# Mutating an antibody Fv against Escherichia coli YtiA

The target was the uncharacterized Escherichia coli protein YtiA: MKEFLFLFHSTVGVIQTRKALQAAGMTFRVSDIPRDLRGGCGLCIWLTCPPGEEIQWVIPGLTESIYCQQDGVWRCIAHYGVSPR

The starting Fv, with its heavy chain (HC) and light chain (LC) each numbered sequentially, was: VH: QVQLVQSGAEVKKPGASVKVSCKASGYTFTSVIIEWVRQAPRQGLEWMGEIHPDNGYTRLNQKFKDRVTMTRDTSTSTVYMELSSLRSEDTAVYYCARYDKLTKEEYWGQGTLVTVSS VL: DIVMTQTPLSLSVTPGQPASISCRSSQSLVDSHGKTYLYWYLHKPGQPPQLLIYEASNRASGVPDRFSGSGSGTDFTLKISRVEAEDVGVYYCMQGLEAPYTFGGGTKVEIK

Computed backbone of the complex, before any changes:
């Protein structure tokens, strides 16, 4: 089990992702974006799941990026554009 | 049940503006992007743009450039599309629609006929 | 803008016979993660457009299994295995990869 940080292009992504995670019974929480990441304005989702399972929660056009923490440092795992429908 | 209800038909003169409303119900208004699509007589479908109802962010088809404005009112769960400097070729049925990227479900408003005549 | 080209412009089909509609895009509709952003719609007289197929090959909820989508990259096909009277209307493909999202010119399907 690892903790993954999801960032979104807008709160539409937060709402839809939270809804999917709740329906699947996943362990997650919503919070403000950490200050040391992206300047700290907006909402993010912290997902706890086995490594490799986090990618299934990406929503094209809504999910912006995923980070994981290694040795106290946030590492970007994936980055996604806004254009796809 | 998800429903999008649009304002009634309008007749306008060239050079005027029209503002079409689309009221959403049956789901969390801020959770799904709303798009606008039109169809002129004997023409195909044309995407006009989209609005993110949570913060009002828009992406617009550059064909309409400065003539189209999309807004929303979260207190009434309503989005608006305003088209200015109307021309006869803007005569069309205007639709709002929402496509839920998670469920892949799509719902359309009933359409609003806008007629531009001199 | 991505250009969507449909053929044929119209089809006249005997009830119960198959129909096939082609759609070609001016560039690949596959994103960097392997998803294909091709959609099929039916626009019946007096109704708003109806989503039939999303992401090239998936039937939308409530769409009969006589409708199937196929293709990848730039070439796509919608098939109706047995055309029924209720299938009359204009069919559109649409790309959702890149705004402005664009539709094909349409294919009118009617009963002989």
């Amino acid at each position: 089990m690892k903790e993954f940080l999801f960032l979104f292009h807008s709160t539409v992504g937060v709402i839809q992702t939270r809804k999917a995670l709740q329906a699947a019974g996943m362990t997650f929480r919503v919070s403000d974006i950490p200050r040391d990441l992206r300047g700290g304005c907006g909402l993010c989702i912290w997902l706890t799941c086995p490594p490799g399972e986090e990618i299934q929660w990406v929503i094209p056009g809504l999910t912006e990026s995923i980070y994981c923490q290694q040795d106290g440092v946030w590492r970007c795992i994936a980055h996604y554009g806004v254009s796809p429908r | 049940q998800v429903q999008l209800v649009q304002s009634g038909a309008e007749v306008k003169k060239p050079g005027a503006s029209v503002k079409v409303s689309c009221k959403a119900s049956g789901y969390t208004f801020t959770s799904v992007i709303i798009e606008w699509v039109r169809q002129a007589p004997r023409q195909g479908l044309e995407w006009m743009g989209e609005i993110h109802p949570d913060n009002g962010y828009t992406r617009l088809n550059q064909k309409f450039k400065d003539r189209v404005t999309m807004t929303r009112d979260t207190s009434t769960s309503t989005v608006y599309m305003e088209l200015s400097s109307l021309r006869s070729e803007d005569t069309a049925v205007y639709y709002c629609a929402r496509y839920d990227k998670l469920t892949k479900e799509e719902y359309w408003g009933q359409g609003t006929l806008v007629t531009v005549s001199s | 803008d991505i250009v969507m080209t449909q053929t044929p412009l119209s089809l006249s089909v005997t009830p119960g016979q198959p129909a096939s509609i082609s759609c070609r895009s001016s560039q690949s509709l596959v994103d960097s993660h392997g998803k294909t952003y091709l959609y099929w719609y039916l626009h019946k007289p007096g109704q708003p457009p109806q989503l039939l197929i999303y992401e090239a090959s998936n039937r939308a909820s409530g769409v009969p299994d006589r409708f199937s989508g196929s293709g990848s990259g730039t070439d796509f096909t919608l098939k109706i295995s047995r055309v029924e009277a209720e299938d009359v209307g204009v069919y559109y493909c649409m790309q959702g990869l890149e705004a402005p999202y664009t539709f094909g010119g349409g294919t009118k399907v009617e009963i002989k």

Every structure and outcome below came from a computer prediction, and none was measured in an experiment.

## Step 1. HC S31D

HC S31, in CDR-H1, had no contacts that could be assigned, because the starting Fv could not be placed reliably on the target. With aspartate there, predicted binding improved, and the mutant became the reference, the design on which further mutations were made and judged.

HC D31 lay against target I15, hydrogen-bonded through its backbone to target Q16 and formed a salt bridge with target K19. Pairing a carboxylate with this helical lysine probably helped settle the Fv in one orientation.

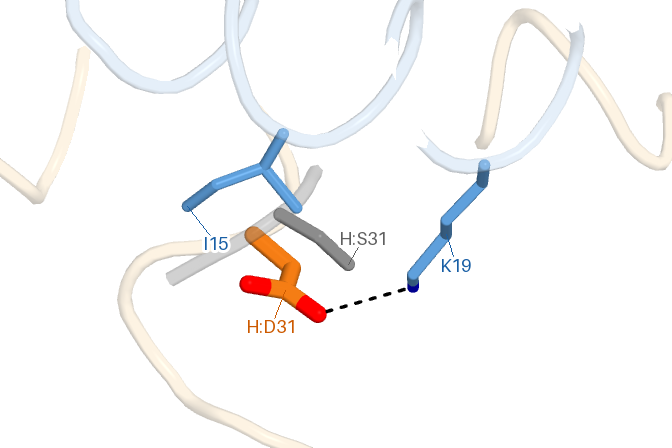
HC S31D is shown beside target I15 and K19, with the old side chain gray, the new one orange and target residues blue. The close-ups each come from a single predicted structure, whose polar contacts are dashed; the text follows the consensus of the predictions, so the two can differ.

## Step 2. HC T30I

The neighboring HC T30 only grazed target V12 and I15. Isoleucine was probably disfavored by the calculation, and the reference stood.

The mutant had no dependable placement, so contacts could not explain the result. A larger hydrophobic group beside a hydrophobic patch evidently did not guarantee a gain.

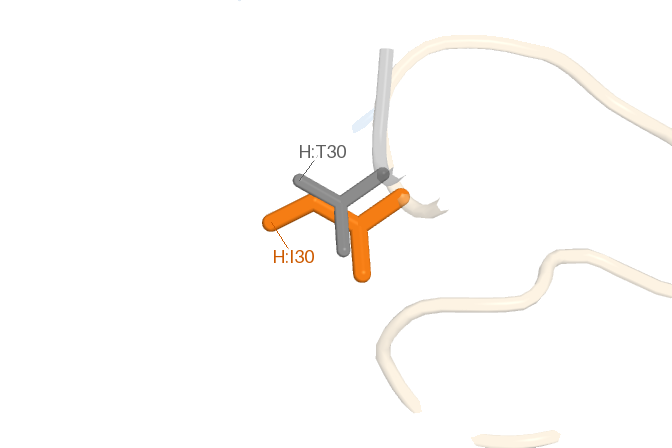
HC T30I is shown with no target residue near enough to be drawn.

## Step 3. LC Y37M

In CDR-L1, LC Y37 rested on the target loop prolines P60 and P84. Methionine left predicted binding essentially unchanged and was not kept.

LC M37 retained target P84 but exchanged P60 for R85. Elsewhere, CDR-H2 gained contacts with target H9 and S10, while heavy-chain hydrogen bonds to the backbone of target T11, P60 and P84 disappeared. The gains and losses may have canceled.

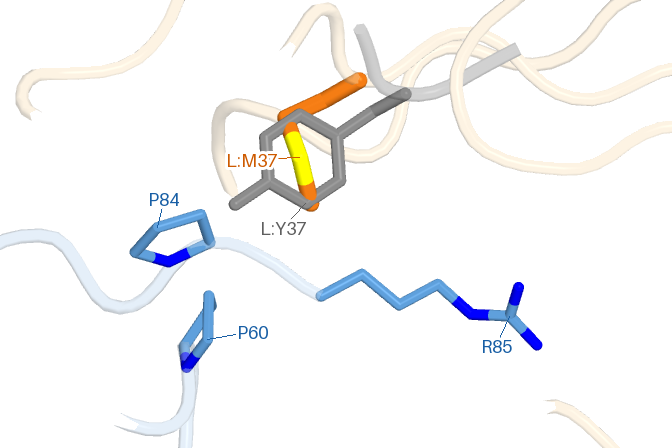
LC Y37M is shown with target P60, P84 and R85.

## Step 4. LC Y37I

The same tyrosine, lying on target P60 and P84, was next changed to isoleucine. The model found this design about as likely to bind as the reference, which was retained.

LC I37 lost both prolines and merely brushed target R85. New contacts elsewhere, including HC I33 with target V12 and HC E35 with target R85, may have compensated. An aromatic ring was apparently dispensable at this stage.

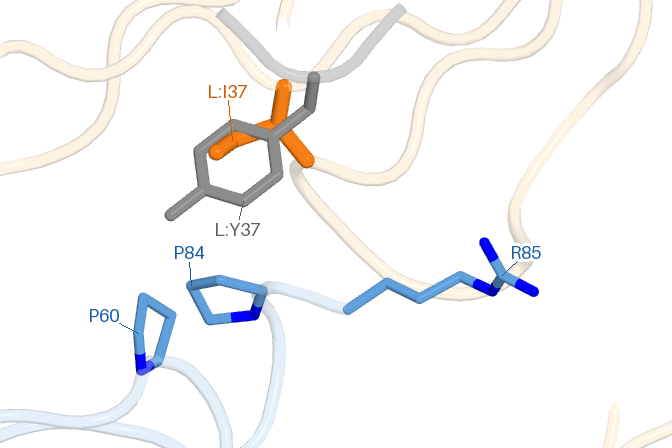
LC Y37I appears alongside target P60, P84 and R85.

## Step 5. HC H52R + HC Y99A + LC M94D

HC H52 touched and hydrogen-bonded to target S10, while HC Y99 and LC M94 both lay against R85, the target's last residue. Together, the mutations were predicted to weaken binding and were discarded.

No reliable complex emerged. Arginine may have been too long for the space beside target S10, and alanine removed a ring that had supported target R85, but no single mutation could be blamed.

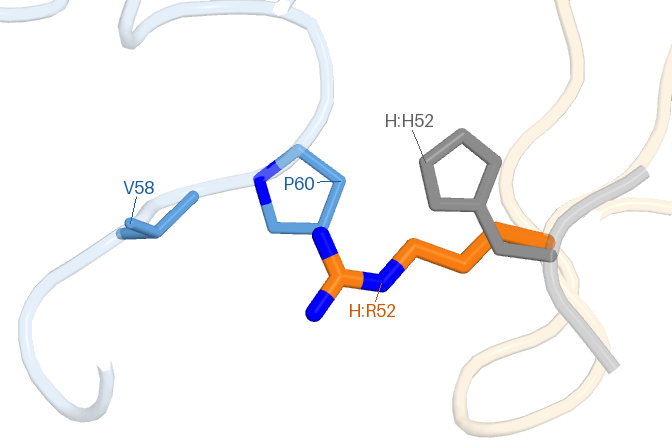
HC H52R is shown near target V58 and P60, with the old binder superimposed on the new pose.

## Step 6. HC R59W

HC R59, in CDR-H2, made only a glancing contact with target S83. Tryptophan reduced predicted binding, so arginine stayed.

The model could not position this mutant with confidence, leaving the cause uncertain. A rigid, bulky ring may have fitted less easily beside the target's C-terminal loop than a flexible, polar side chain.

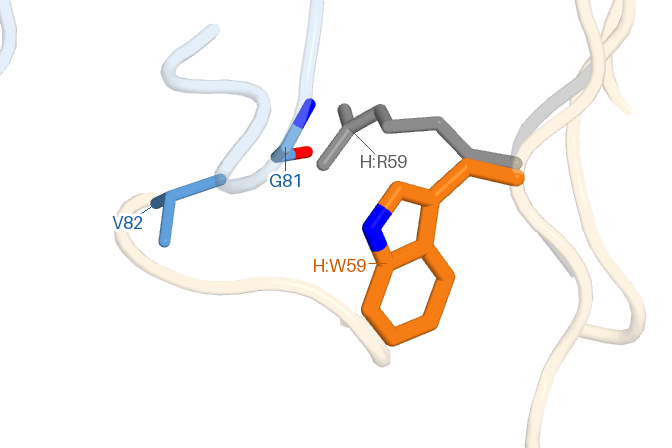
HC R59W is shown near target G81 and V82, with the old binder overlaid on the new pose.

## Step 7. HC V32F + LC Y37F + LC A99N

HC V32 lightly touched target V12 and Q16, LC Y37 covered target P60 and P84, and LC A99 had no persistent target contact. The combination was strongly favored by the calculation and became the reference.

Locally, little changed: HC F32 remained peripheral, LC F37 kept both prolines, and LC N99 found no steady partner. Farther away, HC N55 gained a hydrogen bond to the backbone of target H9 and contact with target S10, and HC Y57 settled against target H9. HC K101 lost its contacts with target P84 and R85. A subtle reseating of the Fv was possible, but the same CDR-H2 gains had brought no net benefit in step 3. The contacts therefore did not explain the size of the effect, and no mutation could be credited alone.

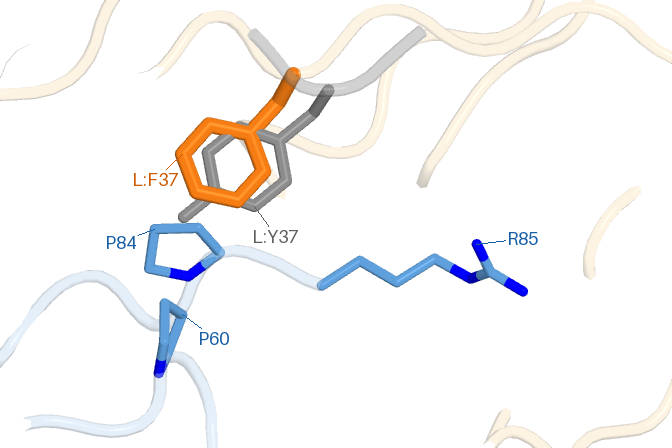
LC Y37F is shown with target P60, P84 and R85.

## Step 8. HC K101T

HC K101, in CDR-H3, ran along target I59, G61 and L62 and hydrogen-bonded to the backbone of target P60. Threonine made the design far less likely to bind, by the model, and was rejected.

The mutant lacked a well-defined binding position. Lysine offers a long hydrocarbon stem and a charged tip that donates hydrogen bonds, and short, branched threonine probably could not replace these against the target loop.

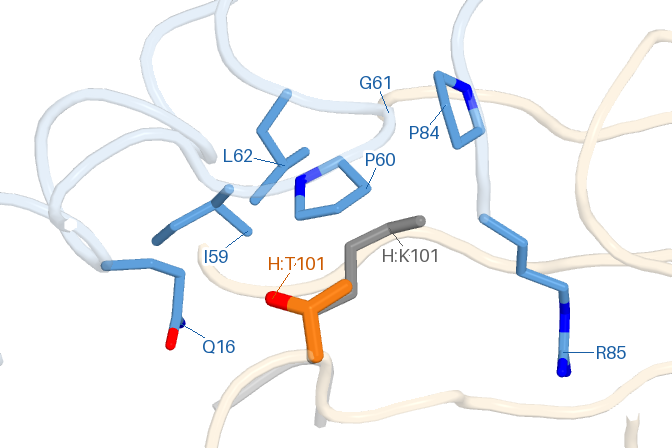
HC K101T is shown among target Q16, I59, P60, G61, L62, P84 and R85.

## Step 9. LC M94E

LC M94, in CDR-L3, sat against target R85. Predicted binding was about the same with glutamate, and the reference kept methionine.

LC E94 preserved the packing and added a salt bridge to target R85, while several heavy-chain contacts came and went. The cost of stripping water from a carboxylate may have offset the new attraction.

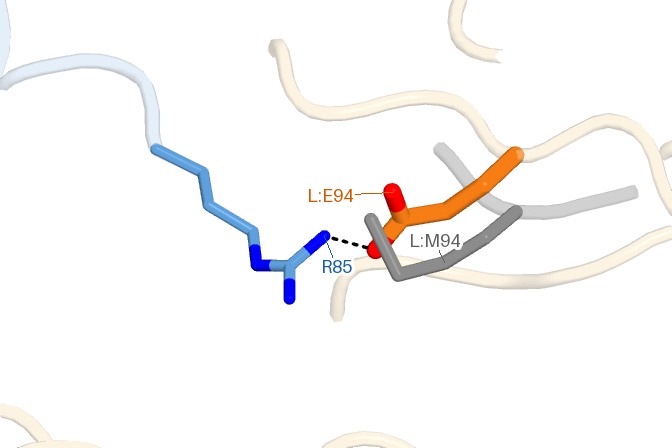
LC M94E is shown next to target R85.

## Step 10. HC I33L

HC I33, in CDR-H1, leaned on target L62. The calculation had no clear preference for its isomer leucine, so isoleucine remained.

HC L33 only skimmed target V12 and L62. HC D100 gained a salt bridge with target K19, and HC D31 lost its hydrogen bond to target Q16. The position seemed to tolerate a change of shape when size and hydrophobicity were preserved.

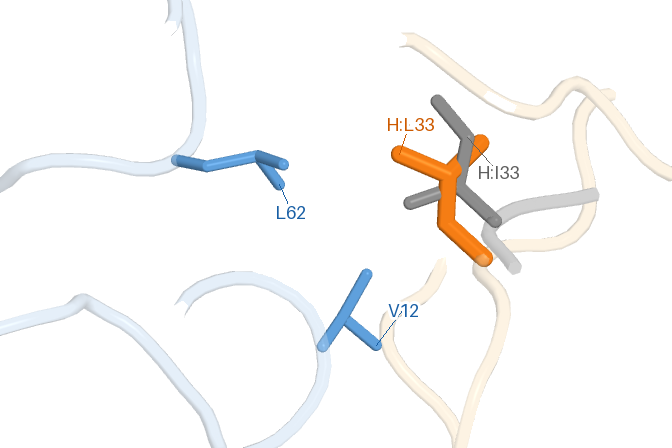
HC I33L is shown with target V12 and L62.

## Step 11. HC D54S

HC D54, in CDR-H2, fitted against target S10 and T11, hydrogen-bonding to both the backbone and the side chain of the threonine. Serine was predicted to weaken binding greatly and was not adopted.

HC S54 still bonded to target T11 but lost the backbone bond and the packing. Bonds from HC N55 to target H9 and from LC Y101 to target R85 also vanished, although other contacts formed. Target T11 lay where a loop entered a helix. Exposed backbone NH groups at such sites suit a carboxylate, which probably explained why a neutral hydroxyl was a poor substitute.

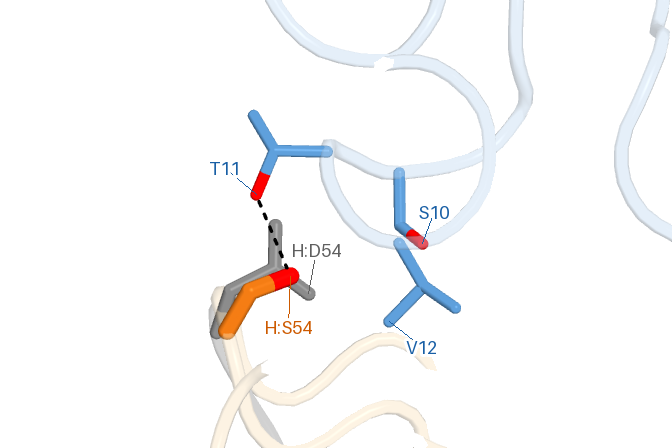
HC D54S is shown beside target S10, T11 and V12.

## Step 12. HC I33N + HC D54Y + LC H33W

In the reference, HC I33 touched target L62, HC D54 held target S10 and T11, and LC H33 met target I55. Predicted binding fell sharply with the three mutations, and none was carried forward.

The resulting complex was too uncertain to interpret. Given step 11, removing the aspartate was a plausible cause, though a polar HC N33 or a bulky LC W33 could also have contributed.

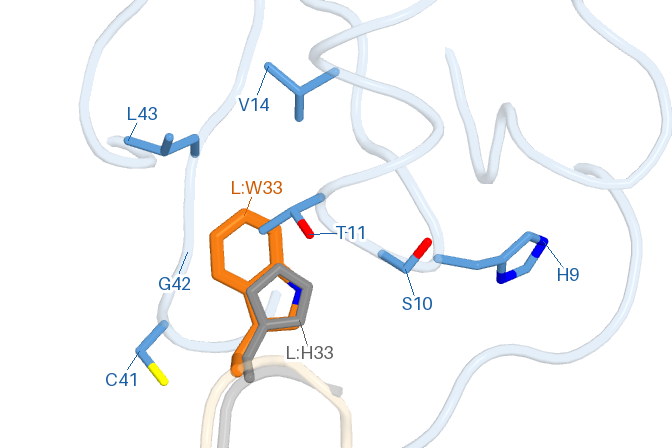
LC H33W is shown near target H9, S10, T11, V14 and C41 to L43, with the old binder superimposed on the new pose.

## Step 13. HC Y57L + LC H33Y + LC Y101H

HC Y57 rested on target H9 and LC H33 on target I55. LC Y101 lay against target R85 and hydrogen-bonded to the backbone of target S83 and R85. The set left predicted binding roughly unchanged, and the reference stood.

HC L57 scarcely reached target H9, and LC Y33 contacted target Y80 instead of I55. LC H101 lost the bond to target R85 but kept the other interactions. HC R59 shifted from target S83 to V82, and HC N55 let go of target H9 and S10. The neutral total could have concealed opposing effects.

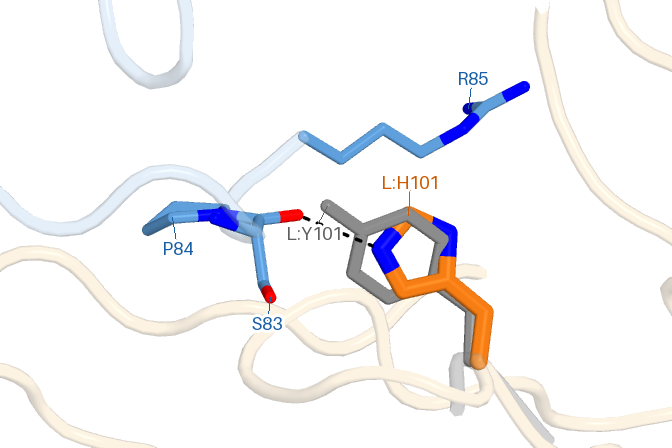
LC Y101H is shown with target S83, P84 and R85.

## Step 14. LC F37W

LC F37 lay across target P60 and P84. Tryptophan was predicted to strengthen binding, and this design became the reference.

LC W37 kept both prolines and also reached target R85. HC I33 gained contact with target V12, while HC K101 lost its hydrogen bond to target P60. Proline rings and arginine both pack well on aromatic faces, and the broad indole probably helped by spanning all three residues, which tyrosine, phenylalanine, methionine and isoleucine had not done.

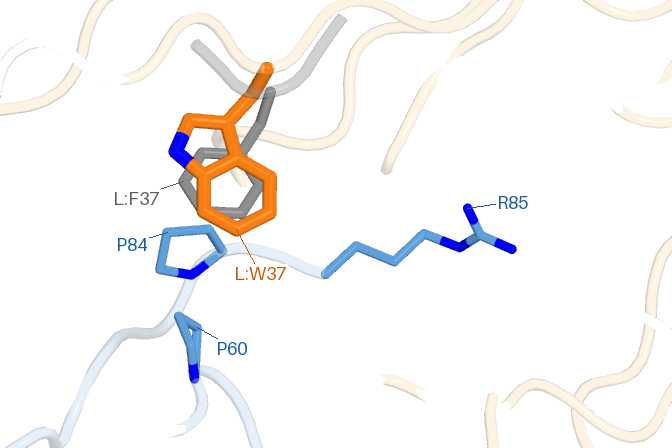
LC F37W is shown beside target P60, P84 and R85.

## Step 15. HC F32V

This mutation restored the original valine at HC F32, which was in only faint contact with target V12 and Q16. By the model, the design was about equally likely to bind, and phenylalanine stayed.

HC V32 touched the same residues just as lightly. The ring was thus unnecessary once LC W37 was present, hinting that the gain in step 7 owed more to one or both light-chain mutations.

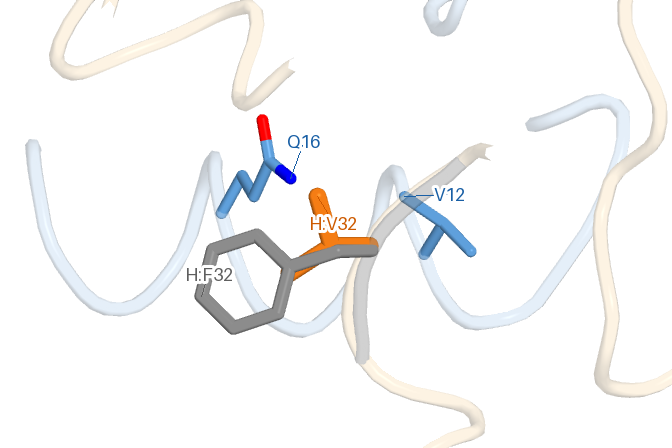
HC F32V is shown with target V12 and Q16.

## Step 16. HC Y57K

HC Y57 now both packed against and hydrogen-bonded to target H9. Lysine was disfavored by the calculation and was dropped.

HC K57 bonded to the backbone of target H9 but no longer packed against that residue, and HC N55 lost contact with target S10. New contacts with target L62 and V82 did not make up the difference. Since leucine had been tolerated in step 13, albeit with other mutations, the trouble may have been the added charge as much as the missing ring.

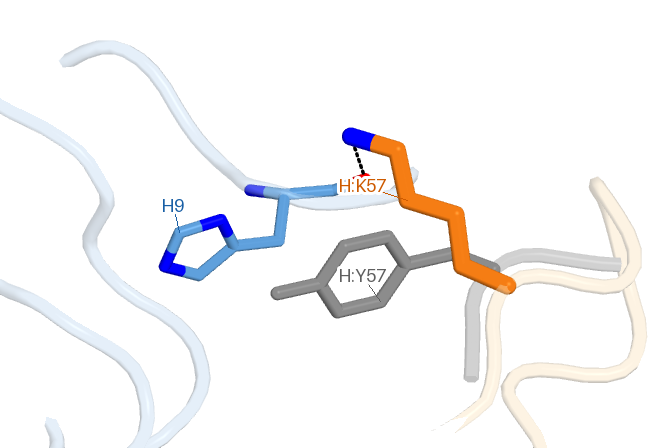
HC Y57K is shown next to target H9.

## Step 17. HC K101Q

In the current reference, HC K101 lay against target G61 and L62. Glutamine greatly reduced predicted binding, and lysine was retained.

HC Q101 still touched the loop, at target I59 and L62, while HC I33 lost target V12 and HC R59 gained a hydrogen bond to target S83. These modest shifts did not explain so large a loss. Both glutamine and threonine were uncharged and shorter than lysine, suggesting that charge or reach mattered, although the lysine showed no salt bridge to the target.

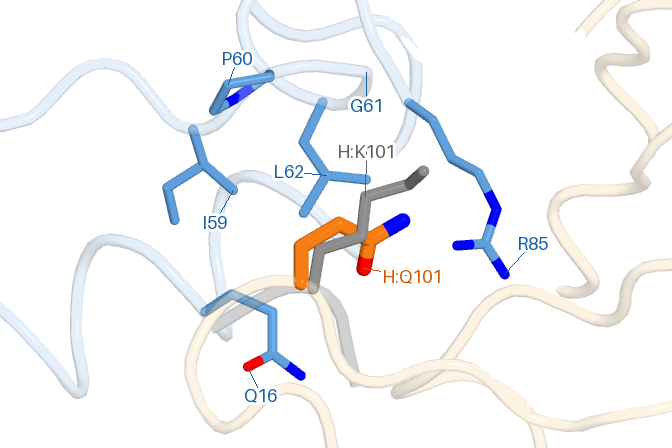
HC K101Q is shown among target Q16, I59, P60, G61, L62 and R85.

## The final design and what YtiA wanted from a binder

The best design was that of step 14, carrying HC S31D + HC V32F + LC Y37W + LC A99N: VH: QVQLVQSGAEVKKPGASVKVSCKASGYTFTDFIIEWVRQAPRQGLEWMGEIHPDNGYTRLNQKFKDRVTMTRDTSTSTVYMELSSLRSEDTAVYYCARYDKLTKEEYWGQGTLVTVSS VL: DIVMTQTPLSLSVTPGQPASISCRSSQSLVDSHGKTWLYWYLHKPGQPPQLLIYEASNRASGVPDRFSGSGSGTDFTLKISRVEAEDVGVYYCMQGLENPYTFGGGTKVEIK

Its predicted binding was greatly improved over the start, and its interface was modelled with moderate confidence.

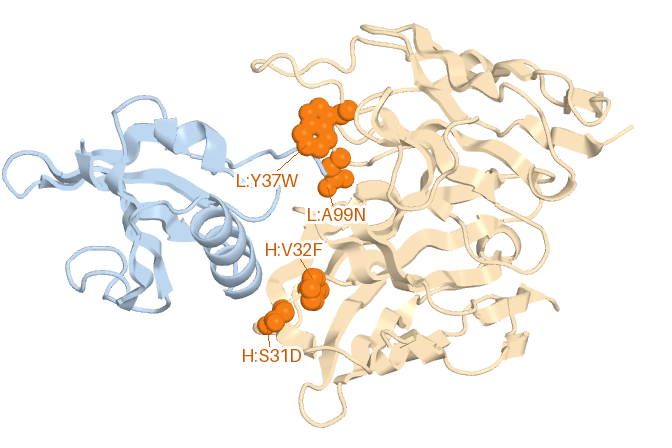
The final complex is shown with the target pale blue, the binder pale orange and the side chains that differ from the start as orange spheres.

The predictions most clearly favored keeping aspartate at HC 54, against target S10 and T11, and lysine at HC 101, against the loop around target G61 and L62. They also favored aspartate at HC 31 beside the target helix, although its initial salt bridge with target K19 did not persist in the final model. Beside target H9, they preferred tyrosine to lysine at HC 57.

Near the target's C-terminus, the predictions favored tryptophan at LC 37, covering target P60, P84 and R85. That arginine was further enclosed by salt bridges from HC E35 and HC E106, hydrogen bonds from LC Y41 and LC G96, and packing from HC Y99, LC M94 and LC Y101. Another acid at LC 94 brought no predicted gain.

The calculations tolerated valine or phenylalanine at HC 32 and isoleucine or leucine at HC 33. They argued against tryptophan at HC 59, probably against isoleucine at HC 30, and most strongly against the uncharged replacements tried for HC D54 and HC K101.